Biochemist: What is the target, and how does the starting design sit on it?

Structural biologist: The target is a MaoC/PaaZ C-terminal domain-containing protein from Tsukamurella, possibly just one domain of it, and the design is a 69-residue minibinder. Every structure and outcome here is computed, with no measured affinity behind it.

Target sequence: MTASVTVTQPMIDAFAEITGDRQWIHTDPARAARTAAGGTVAHGMLVAALIPPLVAEAIDDFDEVRAFESAHAESATTEVINLGLERLAFAHPVPPGGVLTADARPRRVADRGAELDVDADVTVWLAGERRRIAAAGVLRLRYRTVTA

Starting binder: MDEYLTEFSKDDIRNYLEQQEAIYDNPEKVREEAESEVDTLVEDISYIMGLSEEEAERLREEFLEELDR

Structure prediction before any mutation:
């Protein structure tokens, strides 16, 4: 099952409000309609913020993650800590109504016993008759077992 | 060039080719649509990576080889 997110103008407006990035190309549909984009576009950083929810299940299904969780199944809980994004780049703009999906695969995995660090290569796709690349980068996660 | 973009794009190209084969009986039409998908991916990757015209053409050739597999 592939996760997806539909990006809406209300989401873009909310992101503009909480971040303070209120540039008109994101928030003013009438003005944006007169550009080559034909309408507003999502902040690149909003697309980036959606990467973890888009890939969480795919990364959890990596063989290395499943092995780590199986090896520590008697622990009370597993935390997943976002260590950051590397090599993040944006390509095709995402308009309101755009549906995003993502692919992920392991780039590097380091098992340190109680912790597993995973660098995942991620491509964010904008759906359509021809899928476009909206963003790409490396998501860095730490799985850690803790006793509640 | 990060190899993961190329690998995900090749997977996308293969999936797209299969979709076009399910829609069209004409192999020439199928190839035409698949090559358009290749061009779209090359455009997006070239934008991300800042590829020169030569680098973009090499990438396009690599993706076209995927159609020939």
């Amino acid at each position: 099952m592939t996760a997806s997110v539909t990006v809406t103008q209300p989401m873009i407006d909310a992101f503009a409000e909480i971040t303070g990035d209120r540039q008109w190309i994101h928030t003013d549909p009438a003005r944006a309609a007169r550009t080559a984009a034909g309408g507003t576009v999502a902040h690149g950083m909003l697309v980036a913020a959606l990467i973890p929810p888009l890939v969480a299940e795919a990364i959890d299904d990596f063989d290395e993650v499943r092995a780590f969780e199986s090896a520590h199944a008697e622990s009370a809980t597993t935390e997943v800590i976002n260590l950051g994004l590397e090599r993040l780049a944006f390509a095709h703009p995402v308009p309101p109504g755009g549906v995003l999906t993502a692919d992920a695969r392991p780039r590097r995995v380091a098992d340190r016993g109680a912790e597993l660090d995973v660098d995942a290569d991620v491509t964010v796709w904008l759906a359509g008759e021809r899928r476009r690349i909206a963003a790409a980068g490396v998501l860095r996660l730490r799985y850690r077992t803790v006793t509640a | 060039m990060d190899e993961y973009l190329t690998e995900f794009s090749k997977d996308d190209i293969r999936n797209y080719l299969e979709q076009q084969e399910a829609i069209y009986d004409n192999p020439e039409k199928v190839r035409e649509e698949a090559e358009s998908e290749v061009d779209t991916l090359v455009e997006d990757i070239s934008y991300i990576m800042g590829l020169s015209e030569e680098e973009a053409e090499r990438l396009r050739e690599e993706f076209l080889e995927e159609l020939d597999r």

Two binder helices lie against the target's strands and neighboring loops. On helix 1, Y4 and F8 rest on the strands, while E7 and D12 pair with target R105 and R131. On helix 2, L41, Y47 and I48 cover a patch formed by target W125, I133, F90 and A91, and E43 and D44 pair with target R132. Each mutant is compared with the parent, meaning the best design so far.

Biochemist: What does Y4->H do to the binder?

Structural biologist: It is predicted to impair binding. Y4 lies against target D121, A136 and G137 and hydrogen-bonds to the G137 backbone. Histidine is shorter and may not span that surface, but the mutant has no reliable placement to check this against.

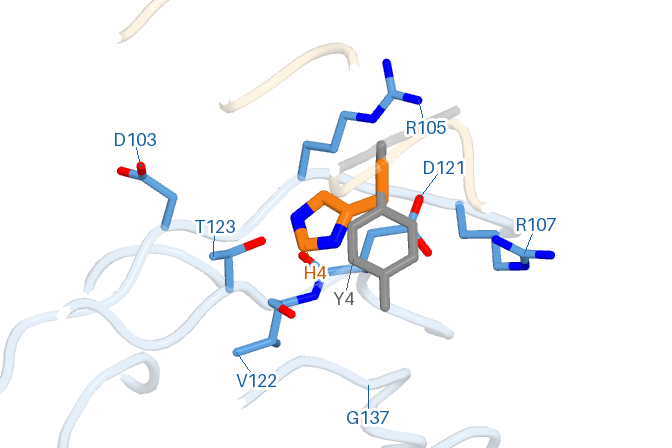
Y4->H overlaid on the parent's pose near target D121 and G137, with the old side chain gray, the new one orange and target residues blue. Only one of the repeated predictions is pictured each time, with dashes for its possible hydrogen bonds; the description keeps to bonds found in a majority of the models.

Biochemist: And F8->Q together with D44->M?

Structural biologist: The pair is strongly disfavored by the calculation, and the docking becomes uncertain. F8 covers target D103, A104, R105 and T123, while D44 makes a salt bridge with R132 and a hydrogen bond to the I133 backbone. A greasy contact turns polar and a charged one turns greasy, so either could be responsible.

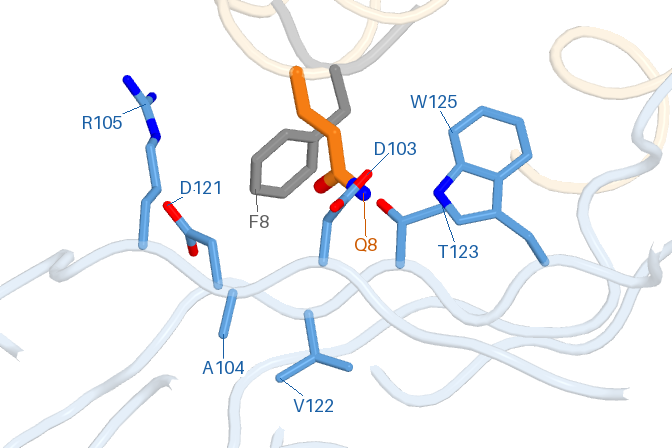
F8->Q overlaid on the parent's pose, beside target D103, A104, R105 and T123.

Biochemist: How does L41->V fare?

Structural biologist: It ranks far worse. L41 nestles against target W125 and I133, and with valine no dependable complex emerges. Valine is still hydrophobic, but its shorter reach and poorer fit to a helix probably matter here.

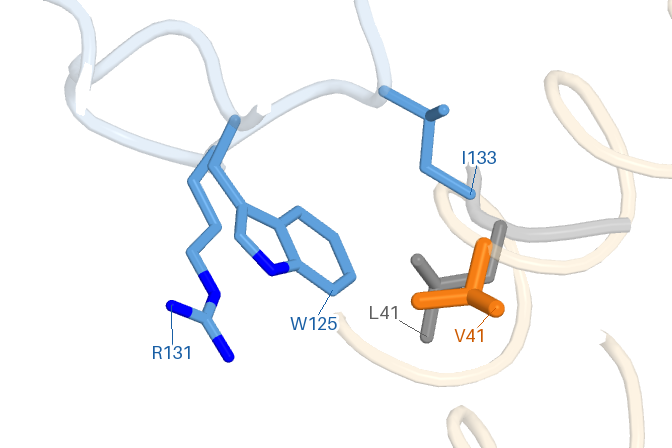
L41->V beside target W125 and I133.

Biochemist: What about D44->N?

Structural biologist: This mutant is predicted to bind much more weakly. Asparagine keeps aspartate's size and can hydrogen-bond, but it cannot form the salt bridge to target R132. The model cannot settle on an arrangement, which suggests that the carboxylate helps hold the complex together.

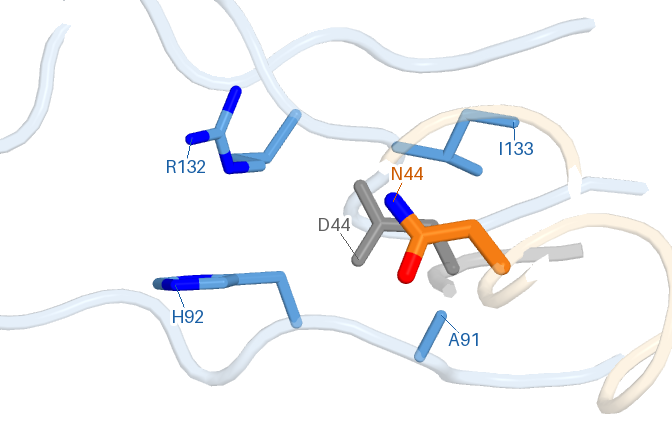
D44->N next to target R132 and I133.

Biochemist: Suppose S9->K is combined with D44->R.

Structural biologist: That is far inferior by the score, with no trustworthy docking. S9 only grazes target I133, whereas arginine at 44 would put a positive charge where the parent pairs with R132. Repulsion is plausible, though the lysine's share cannot be separated out.

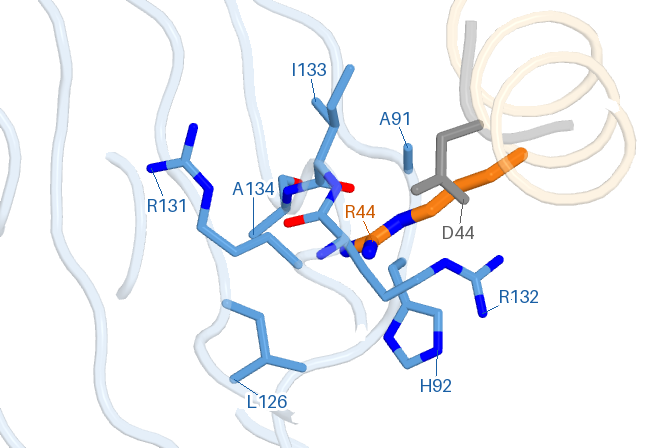
D44->R overlaid on the parent's pose near target R132 and I133.

Biochemist: What happens with F8->M?

Structural biologist: The ranking is essentially unchanged, so the parent stays. Methionine keeps only target D103 of the ring's partners, while binder Y4 picks up V122 and a hydrogen bond to the D103 backbone. Those gains may offset the lost coverage.

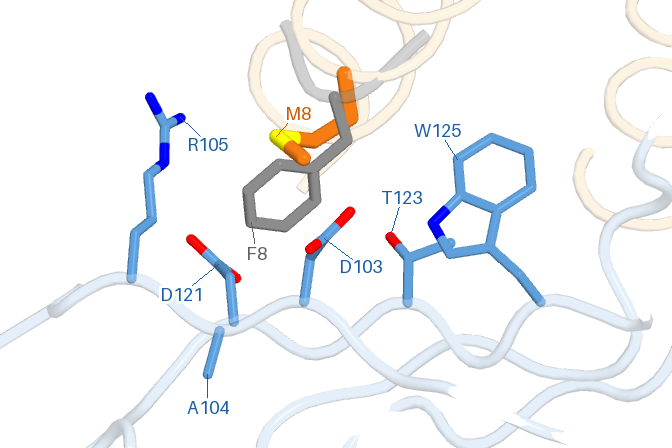
F8->M among target D103, A104, R105 and T123.

Biochemist: And the charge reversal E7->R?

Structural biologist: The calculation is about indifferent, and E7 is retained. The salt bridge to target R105 disappears, and the arginine finds no lasting partner. That bridge seems dispensable, perhaps because a long, exposed side chain can simply turn toward water.

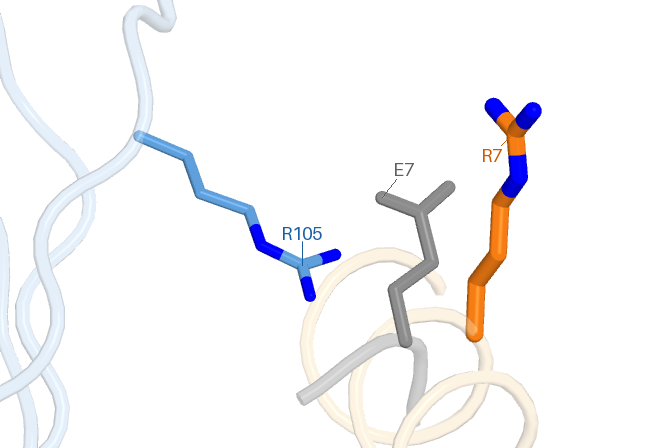
E7->R near target R105.

Biochemist: How about M1->L with D12->Q?

Structural biologist: Together they rank worse, and the binder's position becomes unclear. M1 has no consistent contact with the target, but D12 leans on W125 and pairs with R131. Losing that charge is the likelier cause, although the pair does not prove it.

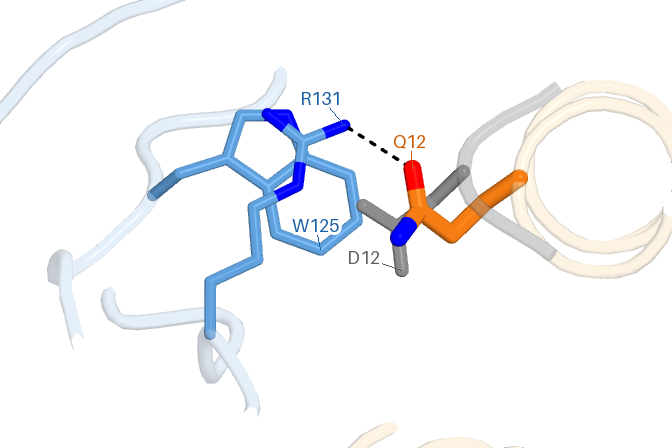
D12->Q beside target W125 and R131.

Biochemist: What comes of S36->M with E37->S?

Structural biologist: The combination is predicted to improve binding greatly, and it becomes the parent. The old residues only brush the target around R130 and R131, whereas M36 and S37 both sit against R130, as does binder Y16 now. Methionine can cover the aliphatic part of an arginine, and serine may leave it room to settle. Neither mutation can take the credit alone.

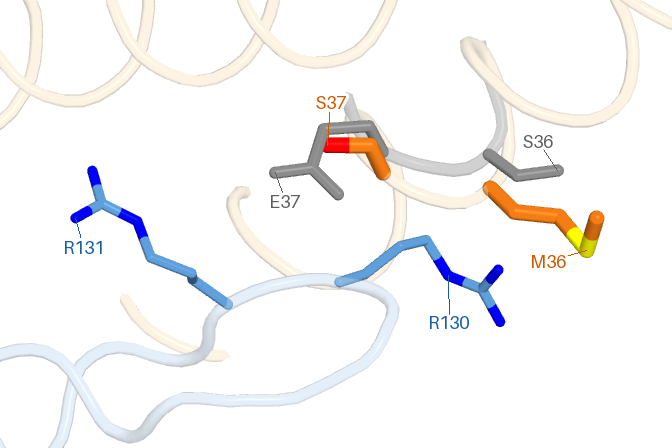
S36->M and E37->S beside target R130 and R131.

Biochemist: From that parent, what do E33->V and M36->Q do?

Structural biologist: They are disfavored by the calculation. Valine removes E33's awkward closeness to target E129, but also its salt bridge with R130, and glutamine gives up M36's contact with R130. That arginine finds other binder partners in D12, L41 and a hydrogen bond from S37, while losing its hydrogen bond to Y16. The exchange apparently does not pay.

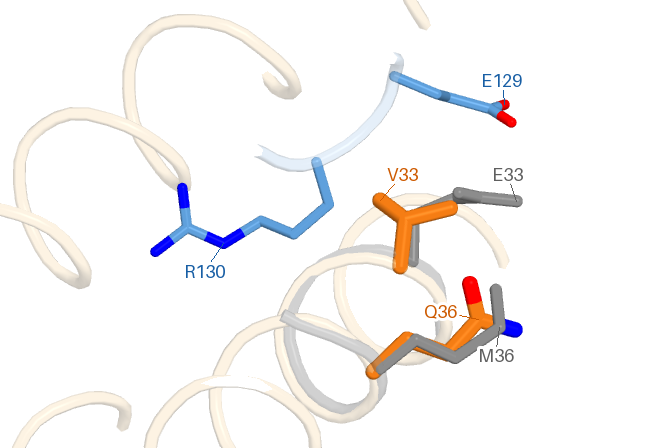
E33->V and M36->Q near target E129 and R130.

Biochemist: What about T40->D?

Structural biologist: It is superior by the score and is carried forward into the new parent. Threonine merely rests against target R132. Aspartate keeps that contact, adds salt bridges to both R130 and R132, and makes a backbone hydrogen bond with R132. R130 gives up its bonds to binder Y16 and E33, but one carboxylate serving both arginines seems to be worth more.

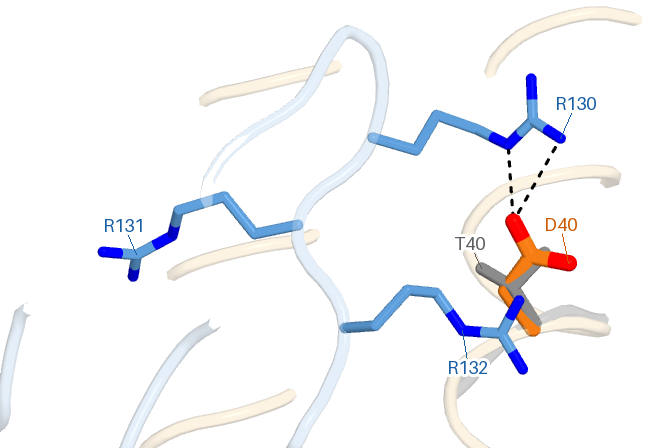
T40->D with target R130, R131 and R132.

Biochemist: And E33->D with D44->E?

Structural biologist: Much weaker binding is predicted, and no convincing complex forms. Both charges are preserved, so geometry is the suspect. E33 now only sits near target E129, whereas D44 engages both R132 and the I133 backbone. An extra methylene could spoil that fit, though the change at 33 may contribute.

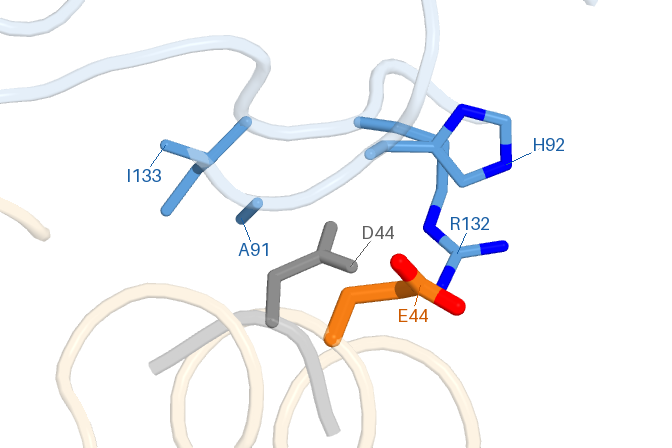
D44->E overlaid on the parent's pose near target R132 and I133.

Biochemist: What does D12->A do?

Structural biologist: It ranks much worse. Alanine loses the salt bridge to target R131 and only skims W125 and I133. The binder shifts, and Y4 trades R105, A136 and its G137 hydrogen bond for a contact with R107. I infer that D12 helps keep helix 1 in register.

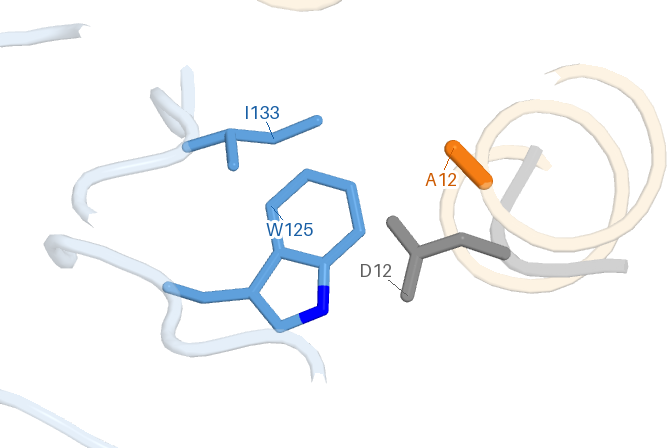
D12->A near target W125 and I133, with the old binder overlaid on the new pose.

Biochemist: How does F8->M behave in the current parent?

Structural biologist: It comes out roughly level, so F8 stays. Methionine again retains only target D103. Binder Y4 swaps A136 and its G137 hydrogen bond for V122 and bonds to the backbones of D103 and T123, and binder D2 loses a salt bridge with R87. This end of the helix appears to have more than one workable arrangement.

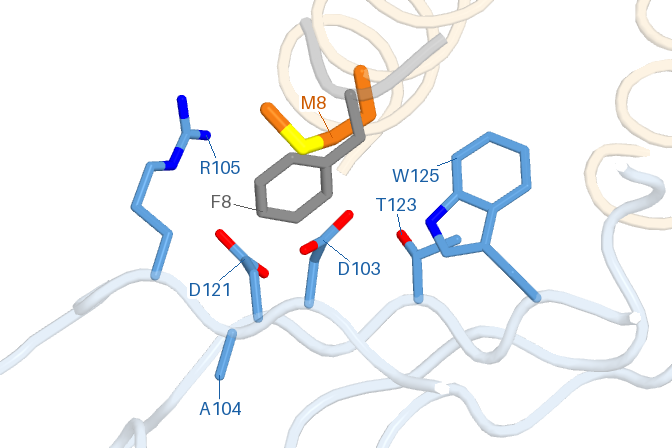
F8->M in the updated parent, beside target D103, R105 and T123.

Biochemist: What about D40->Y?

Structural biologist: The calculation disfavors it heavily. Tyrosine still touches target R130 and R132, but both salt bridges and the backbone hydrogen bond are gone. Binder E33 regains its bridge to R130, and E7 loses its own to R105. A bulky neutral ring looks like a poor substitute for a compact acid here.

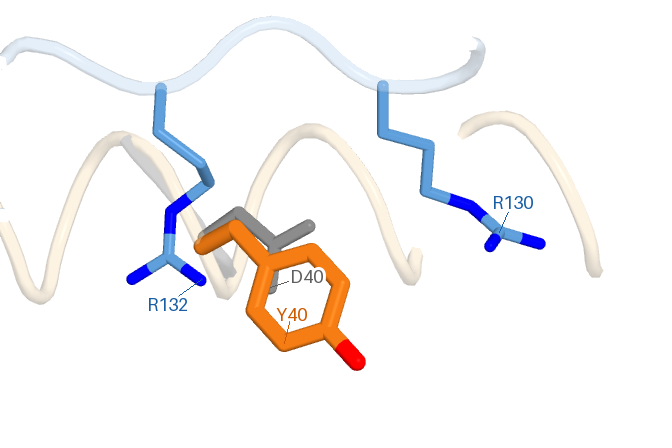
D40->Y beside target R130 and R132.

Biochemist: And Y16->W?

Structural biologist: It is predicted to impair binding severely. Y16 lies against target E129 and R130, and tryptophan exchanges that packing for a hydrogen bond to the E129 backbone. The larger ring may fit the loop badly, though the contacts do not fully explain so large a drop.

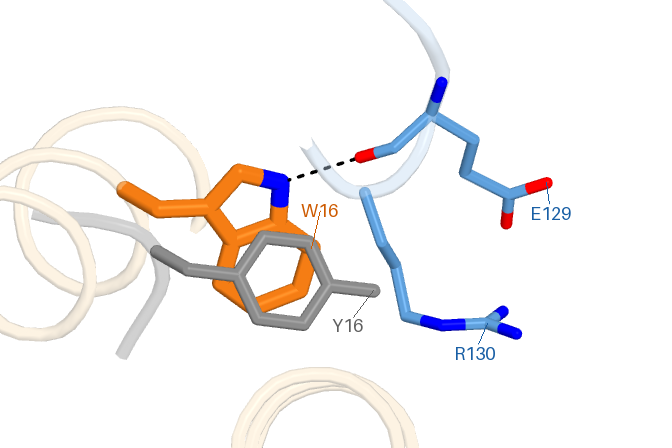
Y16->W next to target E129 and R130.

Biochemist: What happens with F8->R plus I48->H?

Structural biologist: This mutant is greatly inferior by the score and cannot be placed with confidence. Arginine would bring a positive charge next to target R105, and histidine would put a polar ring where I48 meets A89, A91 and I133. Either could do the damage.

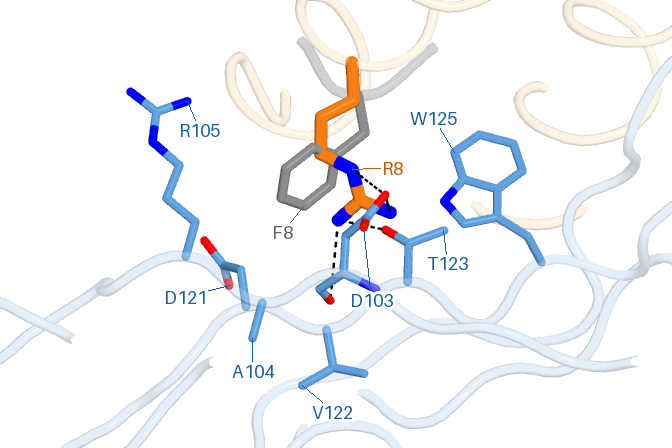
F8->R among target D103, A104, R105 and T123.

Biochemist: And D12->P with D40->L?

Structural biologist: They rank far worse. Proline still touches target W125 and leucine still touches R130 and R132, but the salt bridges from both positions vanish. The binder shifts, and Y4 leaves R105 and D121. Proline may also distort helix 1, and the two mutations' effects cannot be separated.

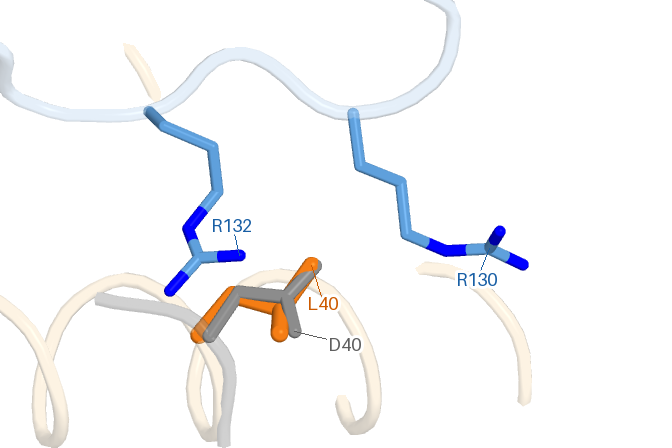
D40->L beside target R130 and R132.

Biochemist: Which design comes out best overall?

Structural biologist: The one carrying S36->M, E37->S and T40->D. It ranks far better than the start, and its interface is predicted with confidence.

Final binder: MDEYLTEFSKDDIRNYLEQQEAIYDNPEKVREEAEMSVDDLVEDISYIMGLSEEEAERLREEFLEELDR

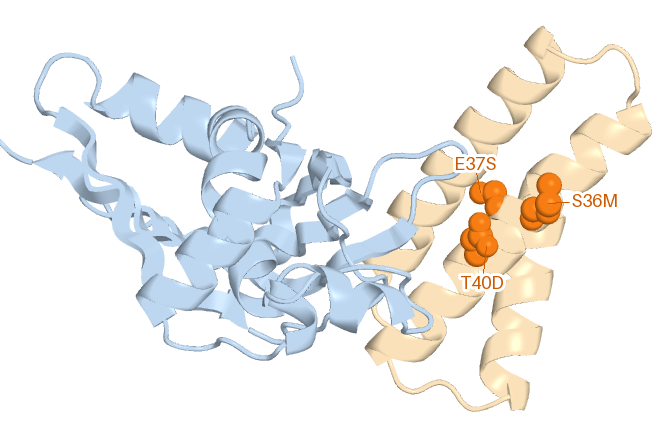
The whole final complex, with the target pale blue, the binder pale orange and the side chains that differ from the start as orange spheres.

Biochemist: So what does this target want from a binder?

Structural biologist: The predictions favor short acidic side chains facing the target's run of arginines: D12 for R131, D40 for R130 and R132, and D44 for R132 and the I133 backbone. They also favor M36 and S37, as a pair, against R130, leucine at 41 against W125 and I133, and tyrosines at 4 and 16. Binder Y47 and I48 cover the hydrophobic patch around target A91, though neither is tested alone. Position 8 accepts phenylalanine or methionine, and position 7 tolerates a charge reversal.

The calculations argue against removing the charge at 12, 40 or 44, shortening L41, or replacing Y4 with histidine or Y16 with tryptophan. Polar residues at 8 or 48 and a longer acid at 44 also look risky, but that evidence comes only from double mutants.